# Mutating a helical minibinder against protoporphyrinogen IX dehydrogenase

The surface covered by this binder was a largely helical patch of protoporphyrinogen IX dehydrogenase [quinone], a heme biosynthesis enzyme from Pseudomonadota. The patch was rich in nonpolar side chains, with charged residues and neighboring loops around them. The binder, 67 residues long, lay against it with two helices.

Target sequence: MKTLILFSTRDGQTREIASYLASQLNELGVYADVVNLNRTGEIDWSAYNRVVIGASIRYGHFHPVLDRFVKKHLQELNARPGAFFSVNLVARKPEKRTPQTNSYTRKFLLNSPWQPDQCAVFAGALRYPRYGWLDRVMIRLIMKMTGGETDTSKEVVYTDWDNVAAFARDIAHLTHKSPLNQA

Starting binder sequence: MSAEERRKAEREELTEELFRVFGELRDRQDAVRASGDPEELRAFRKYRNRVAAELQRRVDEFLRENS

Predicted complex (target, then binder):
């Protein structure tokens, strides 16, 4: 049986993190499928004994597909050991890189009917040349207020890949759902 | 309330205003593009540039006051 890794991304960095997580799991003997939350189609839940959901935070919110997917598949998600990770630029700062200290991630976990057994927060990437005009201007202003990169010709990857690999090891040890997290 | 607490609250308020205003600009941009009217597109670009410049000034003022 396999691990299902689902992702929601806005600029591709969450996809890259999900793919790296799958490759790290494969090195640990765990096969994983990586699937875009916006393009799930029909899921054969019987093929999976573990589920991971990763989602990017942009402008203070997750994409609505996250809540819709969780609500639609809540029974199947709660029947399996699970993990969640969020990706955002604020997590480039180490003090914002935990589920407890990242306010948007904490809010999701408090309000979600799905309670993952493991959770992580990863820094994403800044990719100014790929943004449309509105996103470029707004992200630059946010970065300016927080002491970040404001040169709009640059791309900066903040992701700590060792932390992603460590999360893969945590996921590989998930073998049963906690009784407190079952529906 | 400490100066640090006021600065943090002000930054958060300004950040939320940025999210709200740029969300509205994005919605308006989509509507203008759907209309296909080049005059409306030109007018929208002037408006968005003015709004962005105002928000830039507010961010710069916040940074000067809290440096």
């Amino acid at each position: 049986m396999k691990t299902l890794i689902l992702f929601s991304t806005r600029d591709g960095q969450t996809r890259e993190i999900a793919s790296y997580l799958a490759s790290q799991l494969n090195e640990l003997g765990v096969y994983a499928d990586v699937v875009n939350l916006n393009r799930t189609g029909e899921i054969d839940w019987s093929a999976y004994n573990r589920v991971v959901i990763g989602a990017s935070i942009r402008y203070g919110h997750f994409h609505p597909v996250l809540d819709r997917f969780v609500k639609k598949h809540l029974q199947e998600l709660n029947a399996r050991p699970g993990a969640f990770f969020s990706v955002n630029l604020v997590a480039r700062k180490p003090e914002k890189r935990t589920p407890q200290t990242n306010s948007y991630t904490r809010k999701f976990l408090l309000n979600s009917p799905w309670q993952p057994d493991q959770c992580a927060v990863f820094a994403g990437a800044l990719r100014y040349p790929r943004y449309g005009w509105l996103d470029r201007v707004m992200i630059r202003l946010i970065m300016k207020m927080t002491g970040g990169e404001t040169d709009t010709s640059k791309e900066v990857v903040y992701t700590d890949w060792d932390n992603v690999a460590a999360f893969a090891r945590d996921i590989a040890h998930l073998t049963h759902k906690s009784p407190l997290n079952q529906a | 309330m400490s100066a640090e607490e006021r600065r943090k609250a002000e930054r958060e308020e300004l950040t939320e205003e940025l999210f709200r205003v740029f969300g509205e600009l994005r919605d308006r941009q989509d509507a203008v593009r759907a209309s296909g009217d080049p005059e409306e597109l030109r007018a929208f670009r002037k408006y968005r540039n003015r709004v962005a410049a105002e928000l830039q000034r507010r961010v710069d003022e916040f940074l000067r006051e809290n440096s």

All structures here were predicted by computer, and all outcomes were calculated from their interfaces rather than measured. Each mutant was built from and compared with the working design, the best one up to that point.

## F22W + V59F

In the starting binder, Phe22 on helix 1 lay among the target's Leu134, Val137, Met138 and Leu141, while Val59 on helix 2 touched target Leu141 and Met145. With both enlarged, the mutant ranked far lower. It could not be placed reliably on the target. Crowding is a plausible cause, though neither mutation can be blamed individually.

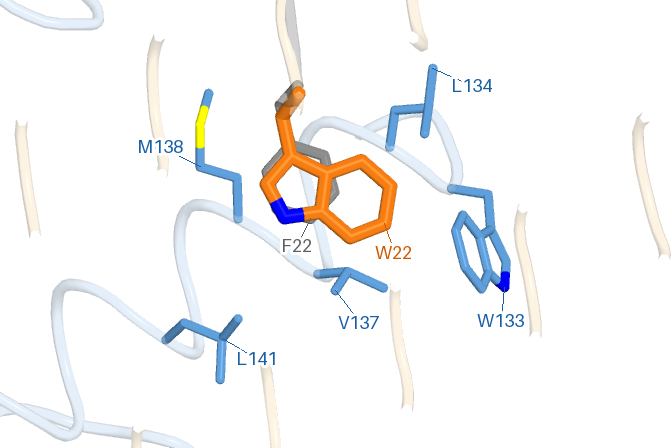
F22W, overlaid on the earlier design's pose, with the old side chain in gray, the new one in orange, and target Trp133, Leu134, Val137, Met138 and Leu141 in blue. Each close-up shows one of several predicted models, with close polar atoms joined by dashes; the discussion ignores those that don't recur across predictions.

## F22L + Q56L

Leucine replaced both the binder's Phe22, in its nonpolar cluster, and Gln56, which hydrogen-bonded to target Arg140 and touched Leu141. The result was a far poorer predicted binder. No dependable complex emerged, so the cost of losing either the ring or the hydrogen bond remained conjecture.

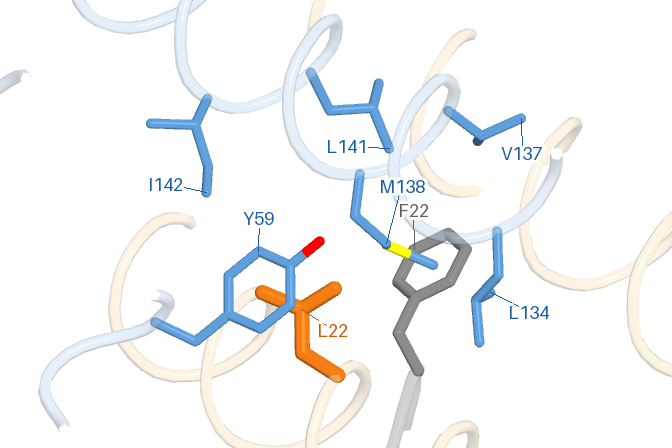
F22L beside target Tyr59, Leu134, Val137, Met138, Leu141 and Ile142.

## F19Q

The binder's Phe19, which rested against target Tyr59, Gly60, Met138 and Ile142, became glutamine. The ranking hardly moved, and the starting design stayed. Gln19 kept Tyr59 and Ile142 as neighbors and formed hydrogen bonds to target Tyr104 and the Gly60 backbone. These polar contacts may have compensated for the lost aromatic packing.

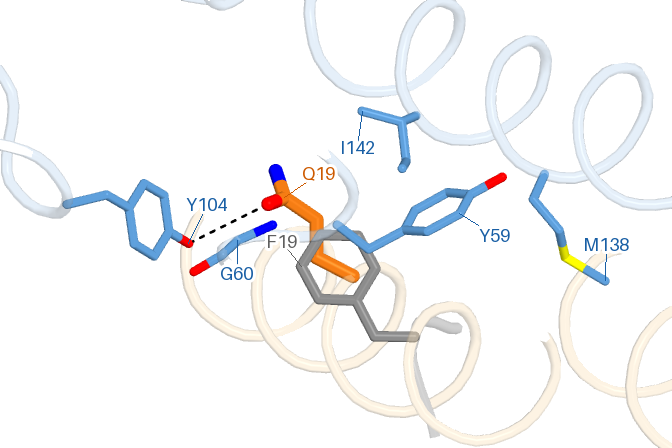
F19Q with target Tyr59, Gly60, Tyr104, Met138 and Ile142.

## F19Q + F44W

The same replacement of Phe19 was paired with tryptophan at binder Phe44, a helix 2 residue with no consistent target contact. This mutant ranked higher and became the working design. Gln19 again bonded to target Tyr104, and binder Arg11 to the backbone of target Met145, while Trp44 only grazed target Leu134. Since F19Q alone had been neutral, the gain pointed to F44W, at least alongside Gln19, but so faint a contact does not explain it.

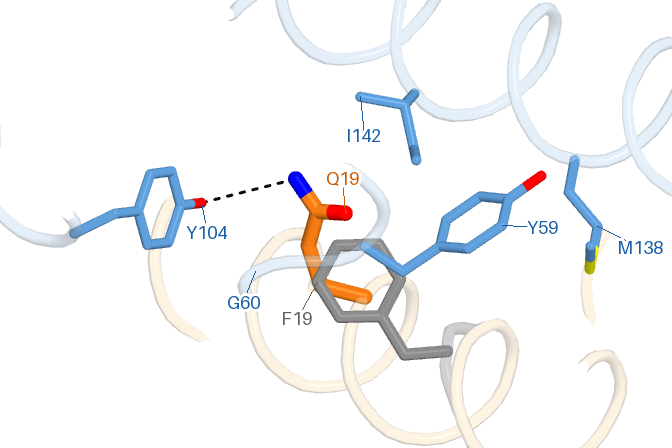
F19Q in the double mutant, near target Tyr59, Gly60, Tyr104 and Ile142.

## Q19L + Q56F

Two binder glutamines turned nonpolar: Gln19, the partner of target Tyr104, and Gln56, which lay against target Leu141. The mutant ranked worse. Leu19 still touched target Tyr59 and Ile142, and Phe56 spread over Val137, Arg140 and Leu141. Leucine offered neither a hydrogen bond nor an aromatic ring at position 19, which may have mattered, though Phe56 could also have been responsible.

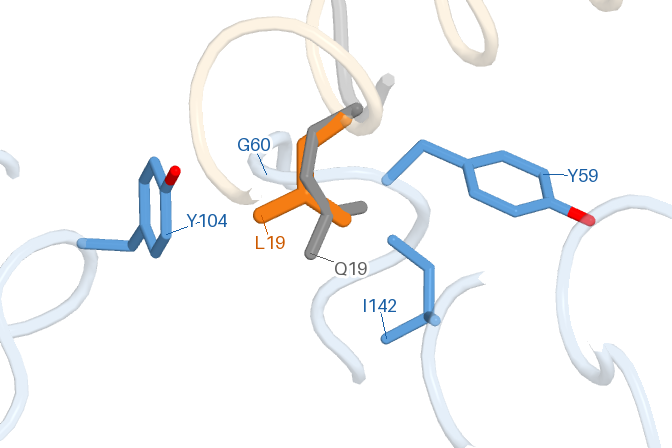
Q19L facing target Tyr59, Gly60, Tyr104 and Ile142.

## R48I + V59Y

On helix 2, isoleucine replaced Arg48, which lay against target Trp133, and tyrosine replaced Val59, which met target Leu141, Lys144 and Met145. Together they made a much poorer predicted binder. Yet both positions kept their neighbors, Ile48 added target Leu134, and Tyr59 hydrogen-bonded to the Lys144 backbone. The contacts leave the drop unexplained; lost charge and added bulk are both candidates.

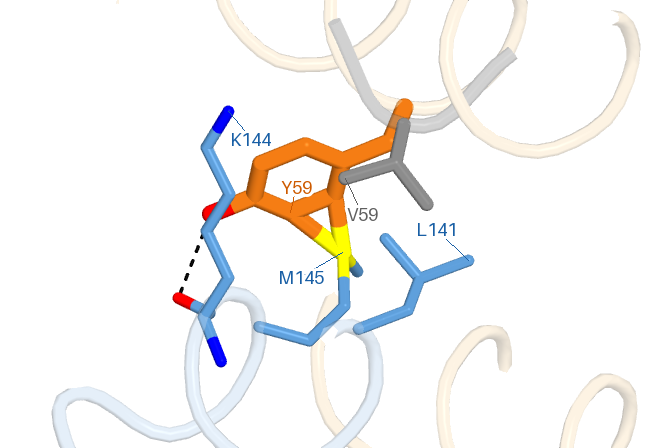
V59Y against target Leu141, Lys144 and Met145.

## F22I + V59A

Both mutations shrank binder side chains. Phe22 now touched target Tyr59, Met138, Leu141 and Ile142, and Val59 touched Leu141, Lys144 and Met145. The pair ranked lower than the working design. Ile22 no longer reached Leu141, nor Ala59 Lys144, suggesting that the smaller residues left the interface less well filled.

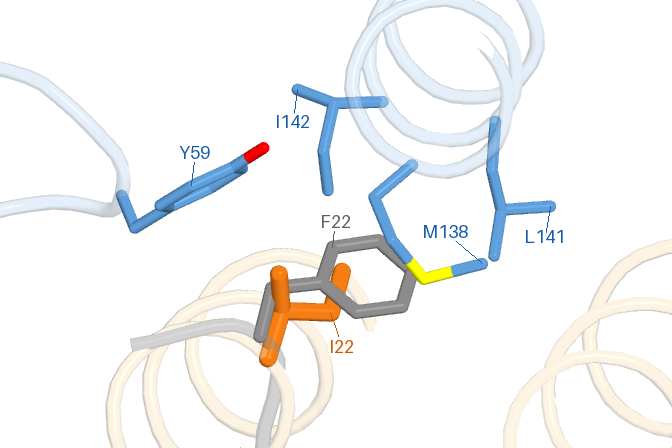
F22I in the double mutant, among target Tyr59, Met138, Leu141 and Ile142.

## L25Y + L63K

Binder Leu25, in contact with target Met138, became tyrosine, and Leu63, alongside target Lys144, became lysine. This mutant ranked far worse, and its position on the target was uncertain. Tyrosine may have been too bulky, or the new lysine may have been repelled by Lys144.

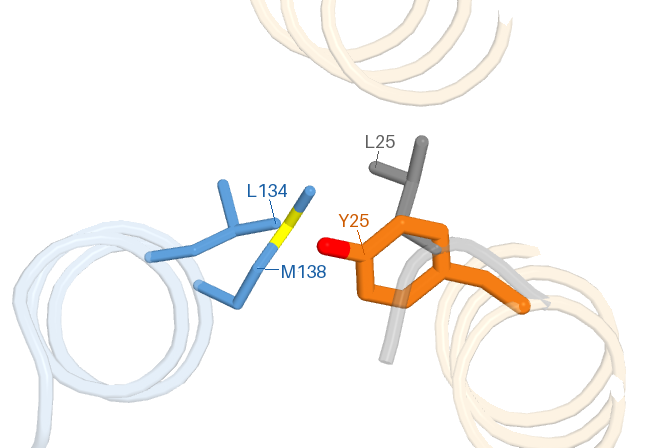
L25Y near target Leu134 and Met138.

## F22I

Here isoleucine alone replaced binder Phe22, between target Tyr59, Met138, Leu141 and Ile142. The single mutation was enough to give a poorer predicted binder. Position 22 again lost Leu141, and binder Leu25 lost target Met138. A short, β-branched side chain probably could not cover this broad nonpolar surface as the phenyl ring had.

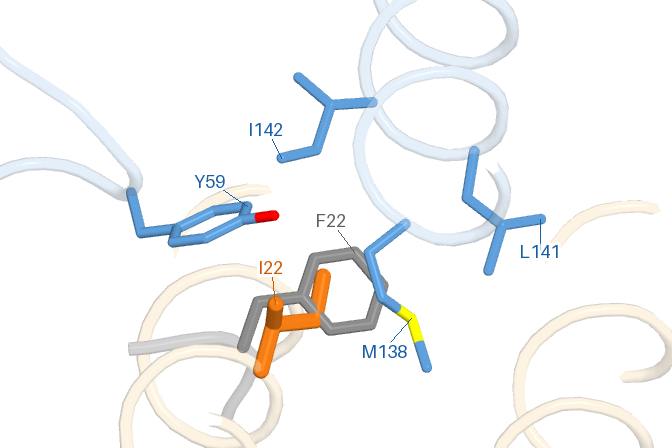
F22I alone, with target Tyr59, Met138, Leu141 and Ile142.

## L18H + L63F

Histidine took the place of binder Leu18, then only brushing target Met145, and phenylalanine that of Leu63, next to target Lys144. The mutant ranked about level and was not kept. Both new rings packed against Met145, but binder Arg11 and Phe62 lost their respective hydrogen bond and packing with that residue. Gains and losses may have canceled.

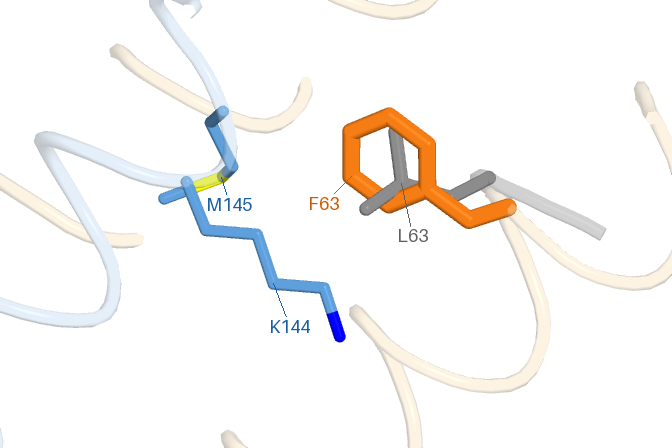
L63F beside target Lys144 and Met145.

## F22D + D60L

These mutations put aspartate at binder Phe22, amid mostly nonpolar target residues, and leucine at Asp60, which formed a salt bridge with target Lys144. The ranking fell far below that of the working design, with no trustworthy bound arrangement. Burying a carboxylate is generally costly and leucine cannot form an ion pair, so either change could have contributed.

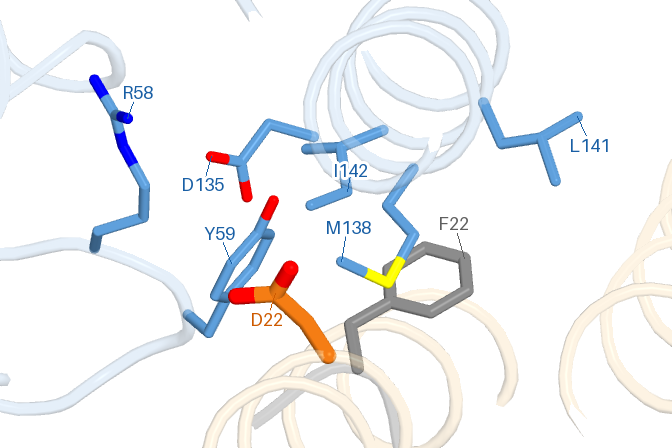
F22D, overlaid on the earlier design's pose, with target Arg58, Tyr59, Asp135, Met138, Leu141 and Ile142.

## Q56K + D60F

Binder Gln56, against target Leu141, became lysine, while Asp60, paired with target Lys144, became phenylalanine. A lower ranking followed. Each new residue touched the same neighbor as before, but the salt bridge was gone. Removing an acid and adding a base probably suited this region poorly, given the target's positively charged Arg140 and Lys144.

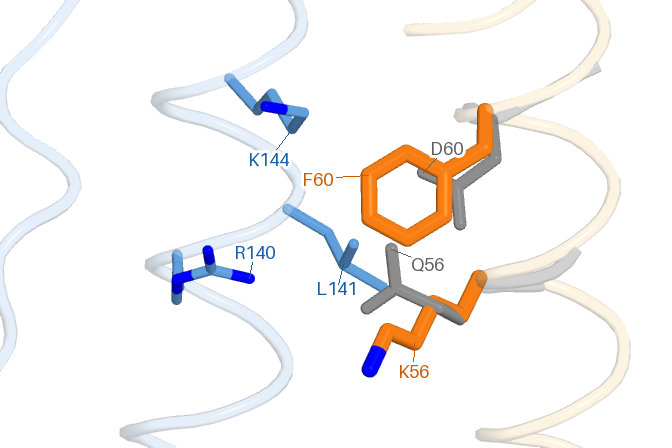
Q56K + D60F opposite target Arg140, Leu141 and Lys144.

## R26F + D60Q

Binder Arg26 touched target Tyr59 and formed a salt bridge with Asp135, as binder Asp60 did with Lys144. Changing them to phenylalanine and glutamine produced a far poorer predicted binder. Phe26 retained only Tyr59, and Gln60 scarcely reached Lys144. Losing both polar pairings at once is a likely explanation, although their shares could not be separated.

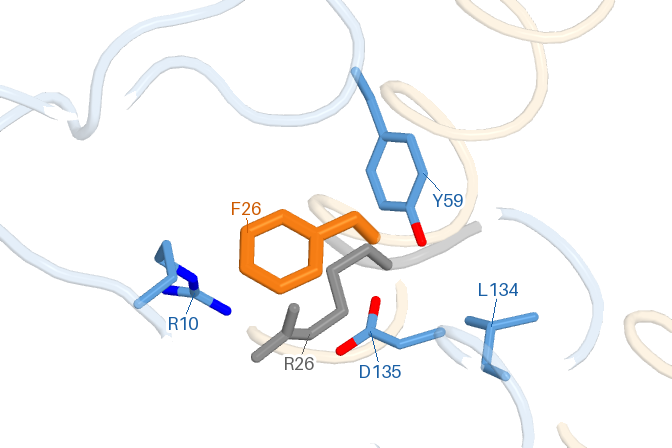
R26F with target Arg10, Tyr59, Leu134 and Asp135.

## F22L + R26K

Leucine replaced binder Phe22 over target Tyr59, Met138, Leu141 and Ile142, and lysine replaced Arg26, the partner of target Asp135. This combination ranked worse. Lys26 preserved the salt bridge, whereas Leu22 gained target Leu134 but gave up Leu141 and Ile142, which binder Leu18 picked up. The missing ring is the likelier cause, by analogy with F22I.

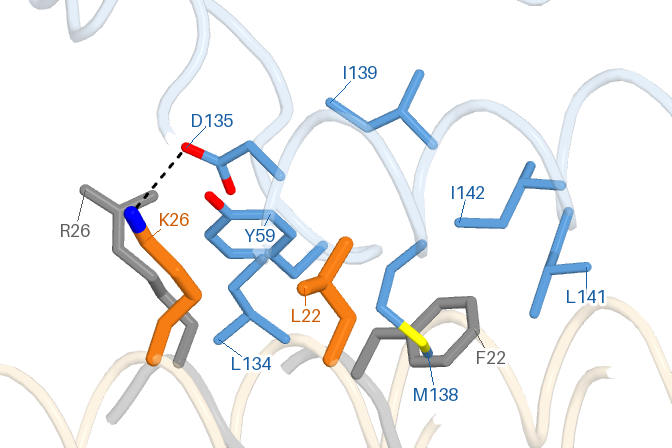
F22L + R26K among target Tyr59, Leu134, Asp135, Met138, Leu141 and Ile142.

## R26Q

On its own, binder Arg26 was changed to glutamine beside target Tyr59 and Asp135. The mutant ranked much the same, so arginine stayed. Gln26 still touched Tyr59 and met Asp135 through a hydrogen bond. A neutral polar side chain apparently served as well here as a charged one.

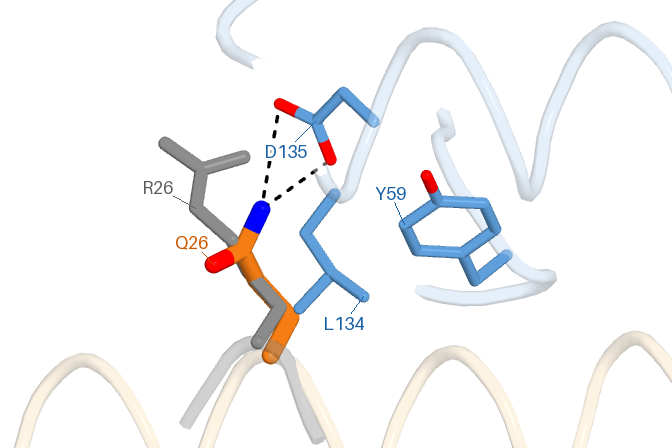
R26Q next to target Tyr59, Leu134 and Asp135.

## T15I

Binder Thr15, in only glancing contact with target Met145 and Thr146, became isoleucine. This was a better predicted binder, and T15I joined F19Q + F44W in the working design. Ile15 packed against target Ile142 and Met145. Nearby contacts shifted too, with binder Leu18 regaining Leu141 and Phe22 trading Ile142 for Leu134 and Val137. Exchanging a hydroxyl for a larger hydrocarbon group likely matched the nonpolar surface better.

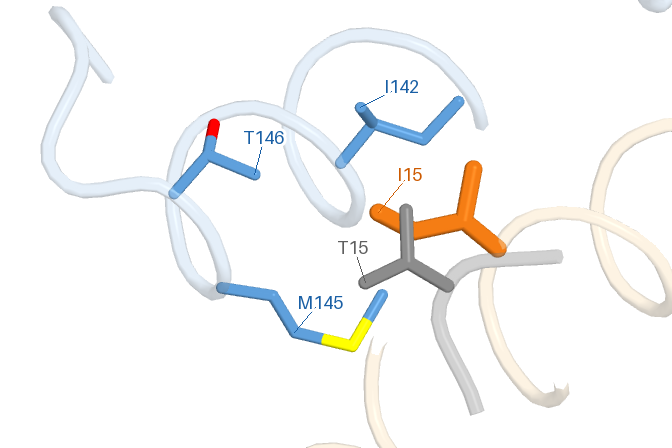
T15I facing target Ile142, Met145 and Thr146.

## R48E

This mutation reversed the charge of binder Arg48, which lay against target Trp133. It ranked far lower than the new working design. Glu48 still touched Trp133 and added Leu134, but binder Arg11, Ile15 and Leu18 each lost some packing. An indole face generally favors a cation over an anion, so arginine may have helped seat the binder. That reading also fits the earlier mutant containing R48I.

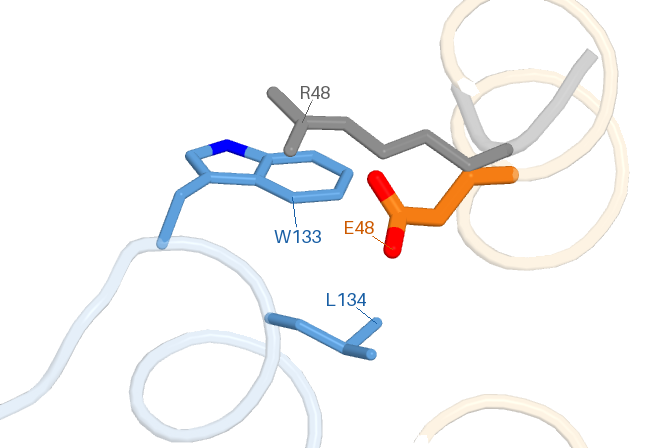
R48E beside target Trp133 and Leu134.

## L14F + I15M

Binder Leu14, on target Met145, became phenylalanine, and Ile15, on Ile142 and Met145, became methionine. The ranking was essentially unchanged, and neither mutation was carried forward. Both new residues kept the same partners, suggesting that this end of helix 1 accepted more than one nonpolar shape.

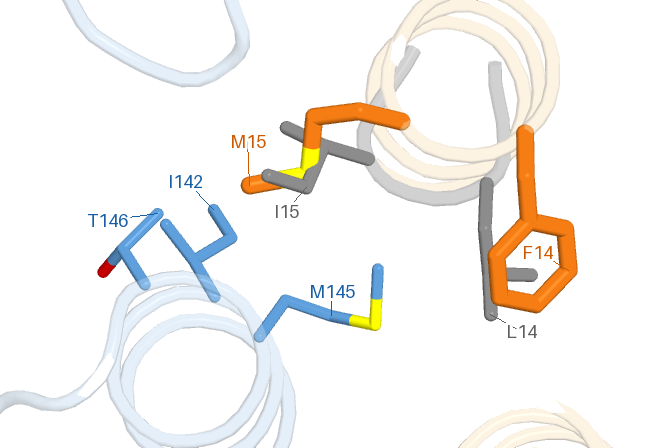
L14F + I15M with target Ile142, Met145 and Thr146.

## T15I + F19Q + F44W in the whole complex

The best design overall carried these three mutations. It ranked far higher than the starting design, and its interface was predicted with confidence.

Final binder sequence: MSAEERRKAEREELIEELQRVFGELRDRQDAVRASGDPEELRAWRKYRNRVAAELQRRVDEFLRENS

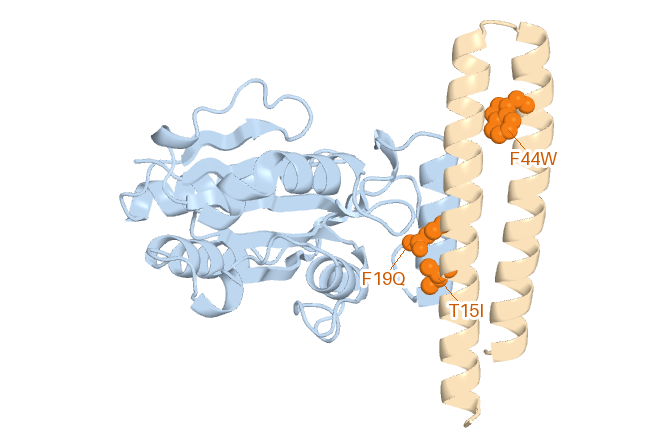
The final complex, with the target in pale blue, the binder in pale orange, and the side chains changed by T15I + F19Q + F44W as orange spheres.

## What this target wants from a binder

The predictions favored close nonpolar packing along the target's helical surface from Leu134 to Met145. At its center, binder position 22 did best with phenylalanine: every mutant that replaced it ranked lower, although only isoleucine was tested alone. Position 15 favored a hydrophobic residue over threonine, with isoleucine reaching target Ile142 and Met145. Binder Leu14, Leu18, Leu25, Val59 and Phe62 completed this face. Trp44 appeared to help, for reasons its contacts did not reveal.

Around that core, the predictions favored arginine at binder position 48 against target Trp133 and, on the evidence of double mutants only, aspartate at 60 opposite target Lys144. Position 26 accepted arginine or glutamine near target Tyr59 and Asp135, and position 19 accepted phenylalanine or a glutamine bonded to target Tyr104.

The clearest things to avoid were an acid at 48 and loss of the phenyl ring at 22. Aromatic residues at binder positions 25, 26 and 59 were also suspect, though each came with a second mutation. Added contacts alone were a poor guide, since several mutants gained them and still ranked lower.